# Fitting a nanobody to the strands of a clostridial PilZ domain

An exposed β-sheet poses an awkward chemical problem. Greasy side chains lie among polar and charged ones, so a binder must bury the first kind while replacing the hydrogen bonds that the second kind made with water. The target here was a PilZ domain protein from Clostridium, and the binder a 121-residue nanobody. All structures were computed, and every statement about binding rests on a prediction of the interface, with nothing measured.

Target sequence: MLKNIYKKGQYIYITPEKRHGERASFNLDIHYPRINDESLYEKYKSNKALMKGINISSTGISLLSKVPVKLGDFISFSMRIGNYPSFWCLCEAKWINHMNEHYLVGCEFFSLTMEQINIIKDYVKKSIQIPISDG

Starting nanobody: QVQLQESGGGLVQPGGSLRLSCAASGRISSLSLRSWFRQAPGKEREFVAVAIWATGSTFYADSVQGRFTVSRDDAKNTVYLQMNSLKPEDTAVYYCAIIRVTARGASFDYWGQGTQVTVSS

This is the structural model for those sequences.
Amino acid sequence: MLKNIYKKGQYIYITPEKRHGERASFNLDIHYPRINDESLYEKYKSNKALMKGINISSTGISLLSKVPVKLGDFISFSMRIGNYPSFWCLCEAKWINHMNEHYLVGCEFFSLTMEQINIIKDYVKKSIQIPISDG
Amino acid sequence: QVQLQESGGGLVQPGGSLRLSCAASGRISSLSLRSWFRQAPGKEREFVAVAIWATGSTFYADSVQGRFTVSRDDAKNTVYLQMNSLKPEDTAVYYCAIIRVTARGASFDYWGQGTQVTVSS
Repeated sequence: MLKNIYKKGQYIYITPEKRHGERASFNLDIHYPRINDESLYEKYKSNKALMKGINISSTGISLLSKVPVKLGDFISFSMRIGNYPSFWCLCEAKWINHMNEHYLVGCEFFSLTMEQINIIKDYVKKSIQIPISDG
Repeated sequence: QVQLQESGGGLVQPGGSLRLSCAASGRISSLSLRSWFRQAPGKEREFVAVAIWATGSTFYADSVQGRFTVSRDDAKNTVYLQMNSLKPEDTAVYYCAIIRVTARGASFDYWGQGTQVTVSS
């Protein structure tokens, strides 16, 4: 994550994290992702999920991926949240951690409609209170 | 602060099975991934498997897909790695870890001490 440090004023540039909103665990199997609008079908030719959505907010989604992703790649796929109709989703890879031949990717959504944002916010609100065992 | 304790390692013949456990103490975020890594002698630590804590969804390295299964027992705050059809190449110290995933990145700060798995005739 990058900060623009401006120290002459009373305000410091706010990091992107303050703009991301609440985030919740999420499970989405992604079988037909496109990277930079290119199909991966010919290269991978699999009926298994190539990526998995693992958490989501109104601004972005984190993915586990079996296929390589580079910073700035545009990833598109069919989003499904609960019983709402699916919609085509576009996002941009903002950070990547490598796990050998696998990739943990943080993405920001591109141009969601207000209705799509509200669907995600509703899901997150209902899901955010997951109990955690105390030690 | 989270503490992790692996158990269940041992010596097993090729084709055999073992079940590893990772008990956790302390608070674990719902955004955390409960994960397994391994390190063979002279090699770098590598990813094996992960469970997404809140959903129970799993994700596996290709080298173990179909042979290893991650499961959990929320009442015991414990994650398991069931290892079937073990091969000599699976010989390693197995570590559990907590990966915290936020909008800004991933953090790999919590690791167990490791448990040895040896697969040999």

Residues are numbered sequentially along each chain, without an antibody scheme. In the starting model, CDR1 lay against the target's Arg23 to Ser25, CDR2 reached from Ser25 across to Lys66 and His102, and CDR3 covered Trp95 and Asn97. Each mutant was built on the template, meaning the best design up to that point, and compared with it.

## L31Y

Computed binding went down with L31Y, so the starting design remained the template. Leu31, in CDR1, had packed against the target's Arg23 and Ala24, whereas tyrosine lay against Ala24 and Ser25. The flat ring may have been less suited than a branched aliphatic group to the hydrocarbon stem of the arginine.

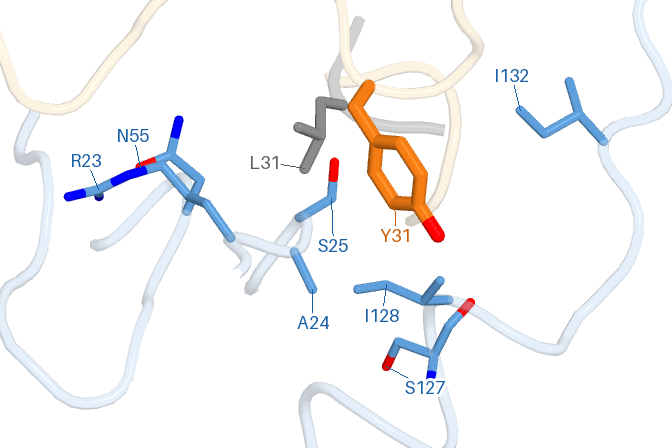
L31Y near the target's Arg23, Ala24 and Ser25, with the old side chain gray, the new one orange and target residues blue. Here and below, any dashes link polar atoms that lie close in one sampled model; some don't hold up in repeat predictions, and the text doesn't count them.

## F108D

F108D strengthened the modelled interaction and became the template. Phe108, in CDR3, had rested on the target's Asn97. Aspartate instead met the target's N-terminus, packing against Met1 and Leu2 and hydrogen-bonding to the Leu2 backbone. Other CDR3 residues joined in: Ile99 packed on the target's Leu2, while the backbones of Arg104 and Ala106 bonded to its Tyr6 and Asn4. A carboxylate is a good partner for an exposed backbone NH, and probably helped the loop engage this segment.

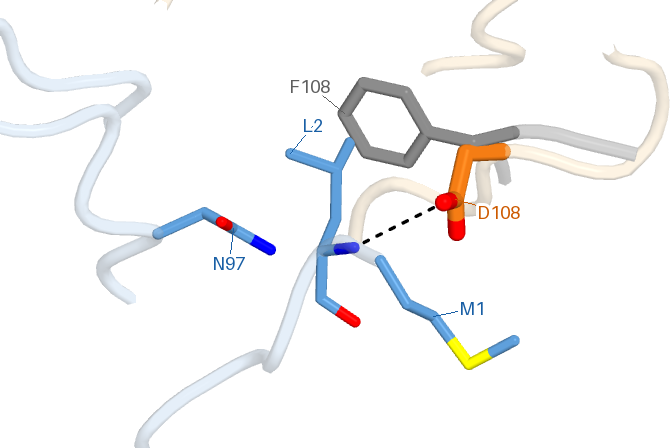
F108D with the target's Met1, Leu2 and Asn97.

## A54I

Predicted affinity fell sharply with A54I, which was discarded. Ala54, in CDR2, had touched the target's Ile132, and isoleucine kept that contact while adding Ser25. However, the neighbouring Thr55 came off the target's Phe26, and in CDR3 Arg104 lost its bond to Tyr6 and Asp108 its contact with Met1. The extra bulk seems to have disturbed how the binder sat.

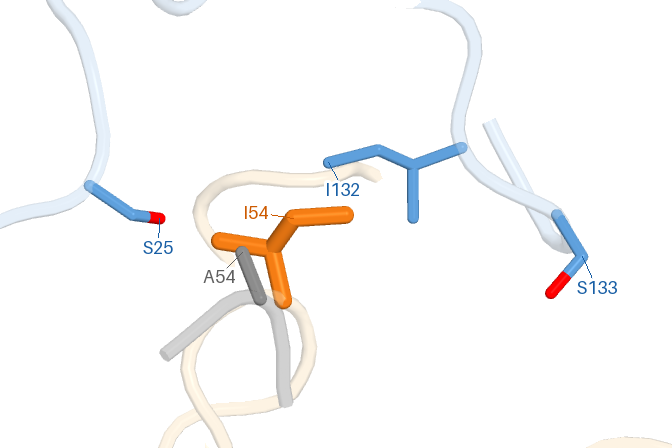
A54I beside the target's Ser25, Ile132 and Ser133.

## I99L

The I99L mutant was far less likely to bind, by the model, and the template stood. Ile99, in CDR3, had packed against the target's Leu2, but leucine found no steady partner, and Asp108 lost Met1 as well. A new contact between framework Asp62 and the target's Lys66 did not compensate. As the two side chains are isomers, the difference presumably lay in shape, with isoleucine branching closer to the backbone.

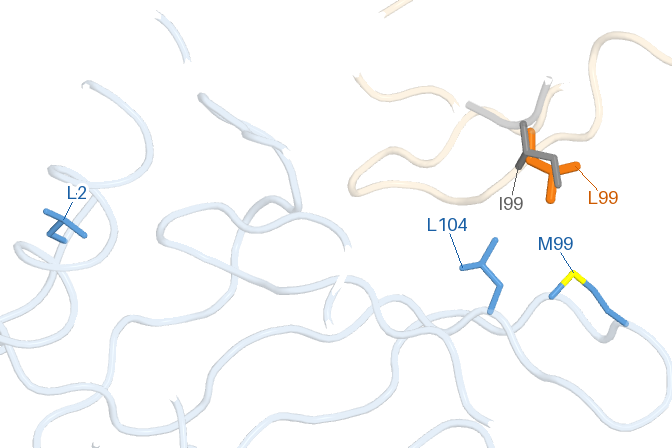
I99L with the target's Leu2, Met99 and Leu104.

## T58N

With T58N, computed binding went up, and the mutation joined F108D in the template. Threonine and asparagine alike only grazed the target's Lys52, so direct contact did not explain the gain. The surrounding CDR2 did change: Ile52 picked up the target's Asn27 and Lys52, and Trp53 its Ser25, while Thr55 left Ser25 and Phe26. In CDR1, Ser30 gave up its backbone bond to Ser25. Removing a β-branched residue may have let CDR2 settle differently.

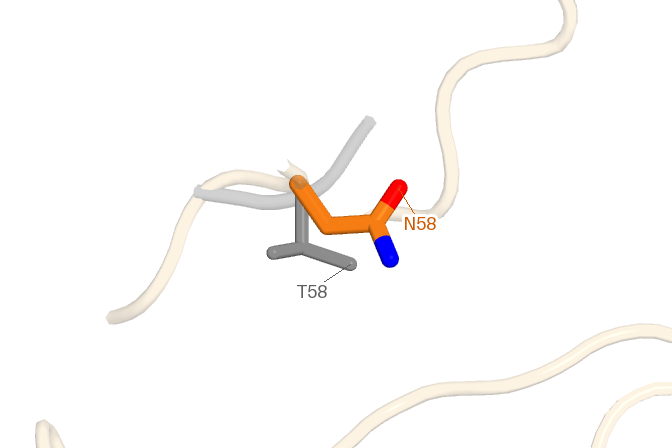
T58N, with no target residue near enough to be drawn.

## A54I, revisited

On the new template, A54I made the modelled interaction much weaker and was again dropped. Ala54 by now packed against the target's Ser25 and Phe26 and made backbone hydrogen bonds to Ser25 and Asn27. Isoleucine touched Ser25 and Asn27, but lost Phe26 and kept only the Asn27 bond. Farther off, the binder's Phe47 and Val101 lost backbone bonds to the target's Asn100 and Asn55, despite some new packing on its Met99 and Asn97. So close an approach to the strand probably left little room for a branched side chain.

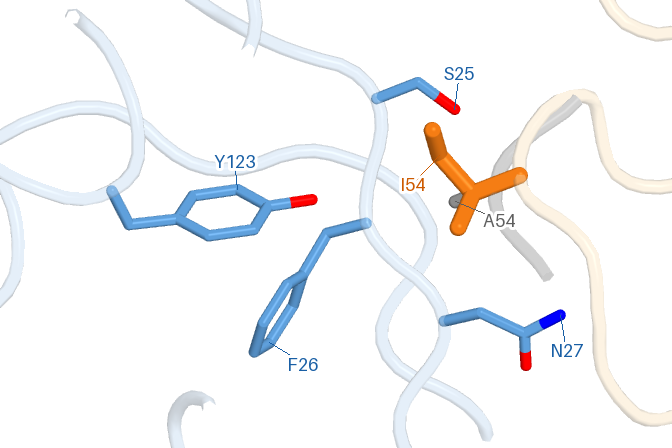
A54I against the target's Ser25, Phe26 and Asn27.

## T102G

T102G brought a steep fall in predicted affinity and was not kept. Thr102, in CDR3, had only brushed the target's Arg23, Ser62 and Trp95, yet with glycine the binder could no longer be placed reliably. Such light contacts hardly accounted for this. Glycine allows many more backbone conformations, so the threonine may have been holding the loop in shape.

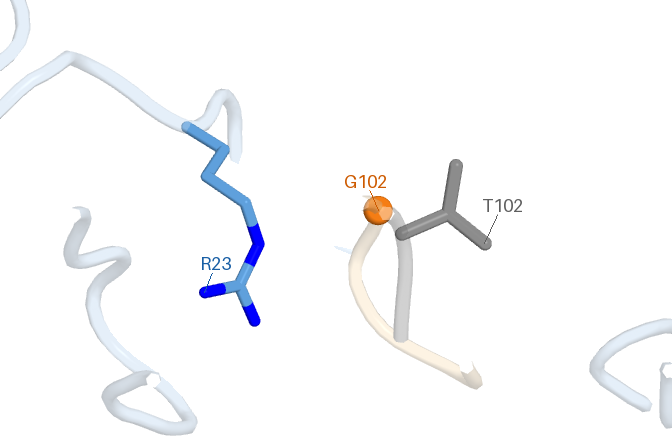
T102G near the target's Arg23.

## D108Y

Computed binding dropped a long way with D108Y, and aspartate stayed. Tyrosine gave up the target's Met1 and Leu2, including the backbone hydrogen bond, and lay on Asn97 as the original phenylalanine had. The binder's Tyr60, Gln65 and Val101 also lost contacts with the target's Lys66, Lys48 and Ile54, respectively. Neither aromatic residue tried here engaged the N-terminus, which suggested a preference for the small carboxylate.

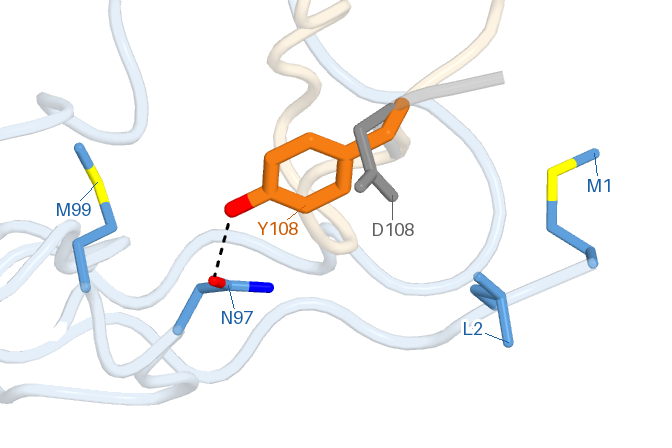
D108Y with the target's Met1, Leu2, Asn97 and Met99.

## G105D

The model made G105D much less likely to bind, leaving the template unchanged. Gly105, in CDR3, had sat at the fringe of the target's Asn4, Tyr6 and Trp95, and the mutant yielded no trustworthy pose. Aspartate may have crowded these neighbours or strained a turn that needed glycine.

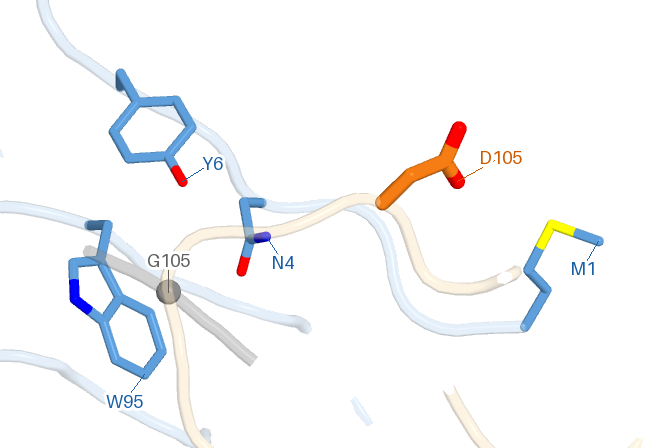
G105D laid onto the template's pose, near the target's Met1, Asn4, Tyr6 and Trp95.

## G105P

Predicted affinity also fell heavily with G105P, which was set aside. Once more, glycine's faint contacts with the target's Asn4, Tyr6 and Trp95 gave way to an uncertain placement. Proline is uncharged, so charge could not explain both results. More plausibly, the position needed glycine's small size or its backbone freedom.

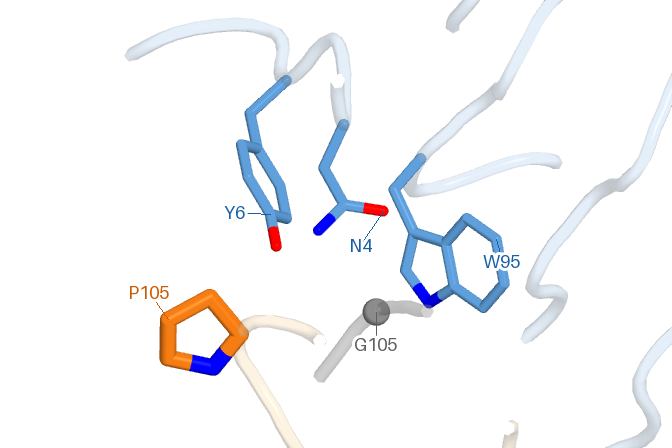
G105P laid onto the template's pose, near the target's Asn4, Tyr6 and Trp95.

## F59W

The modelled interaction grew stronger with F59W, making F108D/T58N/F59W the template. Phe59, in CDR2, had packed against the target's Lys52, Leu64, Lys66 and His102. Tryptophan kept these, extended to Met51 and Ser65, and hydrogen-bonded to His102. The indole likely suited this patch because it offers a broad face to leucine and lysine hydrocarbon, along with an NH that phenylalanine lacks. Elsewhere, Ala106 replaced Val101 against the target's Leu104, and Tyr60 lost its backbone bond to Lys66.

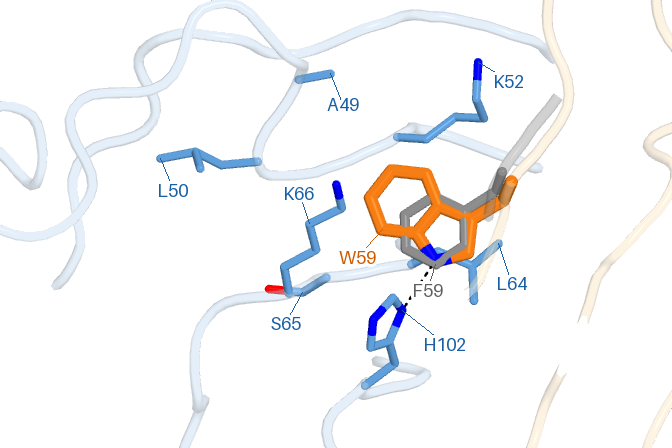
F59W among target residues including Lys52, Leu64, Ser65, Lys66 and His102.

## S57R

S57R sent computed binding far down and was rejected. Ser57, in CDR2, had made backbone hydrogen bonds to the target's Asn27 and Lys52, and side-chain bonds to Asp29 and Lys52. Arginine exchanged this network for a salt bridge with Asp29. The binder shifted, and its Ile52 came away from the target's Asn27 and Ile54. The ion pair was apparently poor compensation for the close fit of a short hydroxyl.

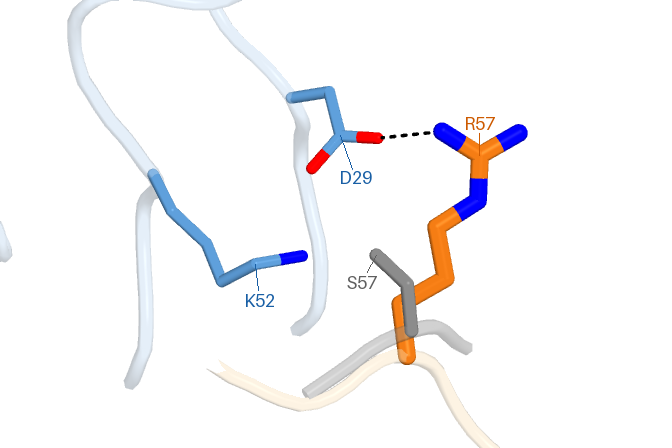
S57R with the target's Asp29 and Lys52, the old binder laid onto the new pose.

## A54Y

A54Y greatly weakened the modelled interaction, so alanine was retained. Tyrosine lost alanine's packing and backbone bonds along the target's Ser25 to Asn27, and merely skimmed Asn27. As the pose moved, Ile52 left Asn27, and Ser57 lost its Asp29 bond and traded its backbone bond to Asn27 for a side-chain one. Together with the isoleucine mutants, this pointed to a size limit.

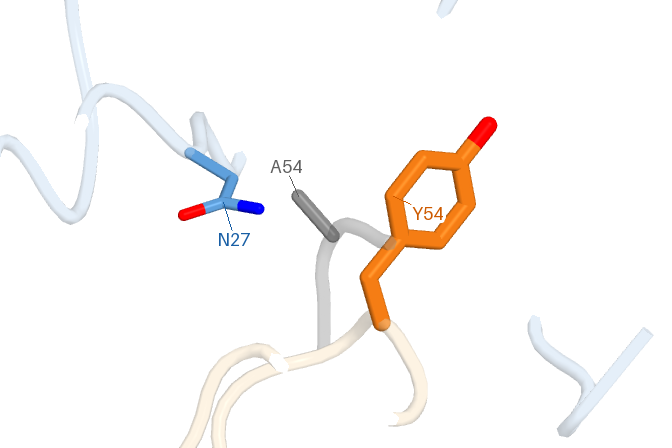
A54Y near the target's Asn27, the old binder laid onto the new pose.

## A106Q

By the model, A106Q was far less likely to bind, and it was not carried forward. Ala106, in CDR3, had packed against the target's Trp95 and Leu104. Glutamine kept Leu104 but left Trp95 to pack and hydrogen-bond with Asn97. Several contacts appeared elsewhere, including Trp53 against the target's Ile132, so the size of the drop was not obvious from the contacts. Replacing a methyl on the tryptophan with a polar side chain may have been costly.

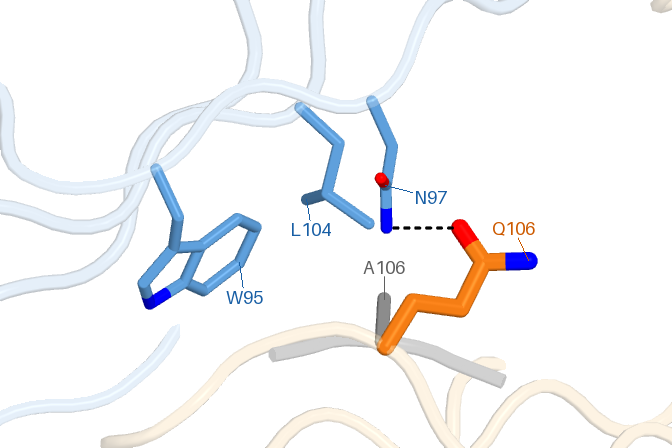
A106Q with the target's Trp95, Asn97 and Leu104.

## L31G

Predicted affinity fell with L31G, and the template held. Glycine gave up leucine's packing on the target's Arg23 and Ala24 and made a backbone bond to Asn55. The binder's Ser30 and Thr102 gained hydrogen bonds, but Trp53 and Ala106 lost packing on the target's Ser25 and Leu104. Tyrosine had also forfeited Arg23, so that packing probably mattered.

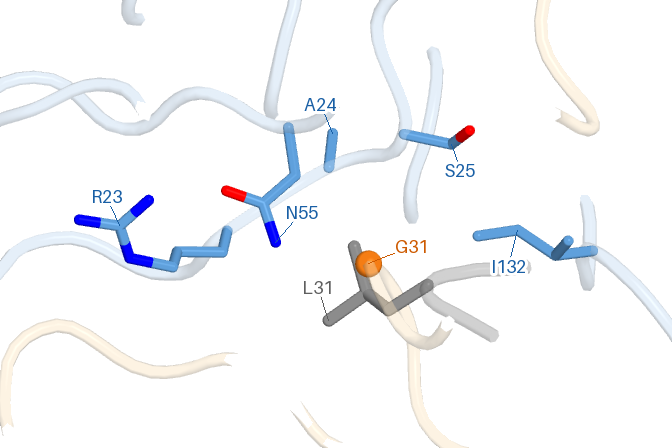
L31G near the target's Arg23, Ala24, Ser25 and Asn55.

## What the predictions favor at this site

The best design was T58N/F59W/F108D. Its interface was confidently predicted, and its computed binding was far stronger than that of the starting nanobody.

Final nanobody: QVQLQESGGGLVQPGGSLRLSCAASGRISSLSLRSWFRQAPGKEREFVAVAIWATGSNWYADSVQGRFTVSRDDAKNTVYLQMNSLKPEDTAVYYCAIIRVTARGASDDYWGQGTQVTVSS

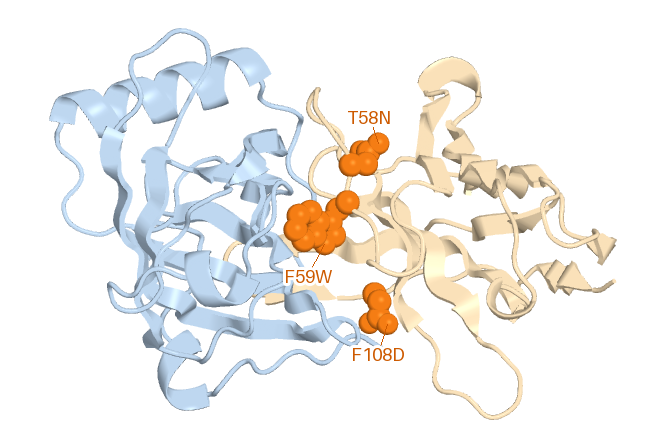
The final complex, target pale blue and binder pale orange, with the side chains that differ from the start as orange spheres.

CDR2 carried much of the modelled interface. The predictions favored a broad aromatic with a hydrogen-bond donor, Trp59, on the target's Lys52, Leu64, Lys66 and His102. Along the target's Ser25 to Asp29 they favored small residues, Ala54 and Ser57, which allowed backbone hydrogen bonding. Asn58 appeared to help indirectly.

In CDR3, the target's Leu2 was best served by β-branched Ile99 and the short carboxylate of Asp108, and its Trp95 by compact hydrophobic side chains, Val101 and Ala106. Thr102 and Gly105 seemed necessary despite minimal contact. In CDR1, aliphatic Leu31 was preferred against the target's Arg23 and Ala24.

The predictions argued against bulk at binder positions 54 and 57, aromatics at 108, glutamine at 106, and changes likely to reshape CDR3. A new salt bridge or hydrogen bond did not pay in the model when it came at the cost of an existing close fit.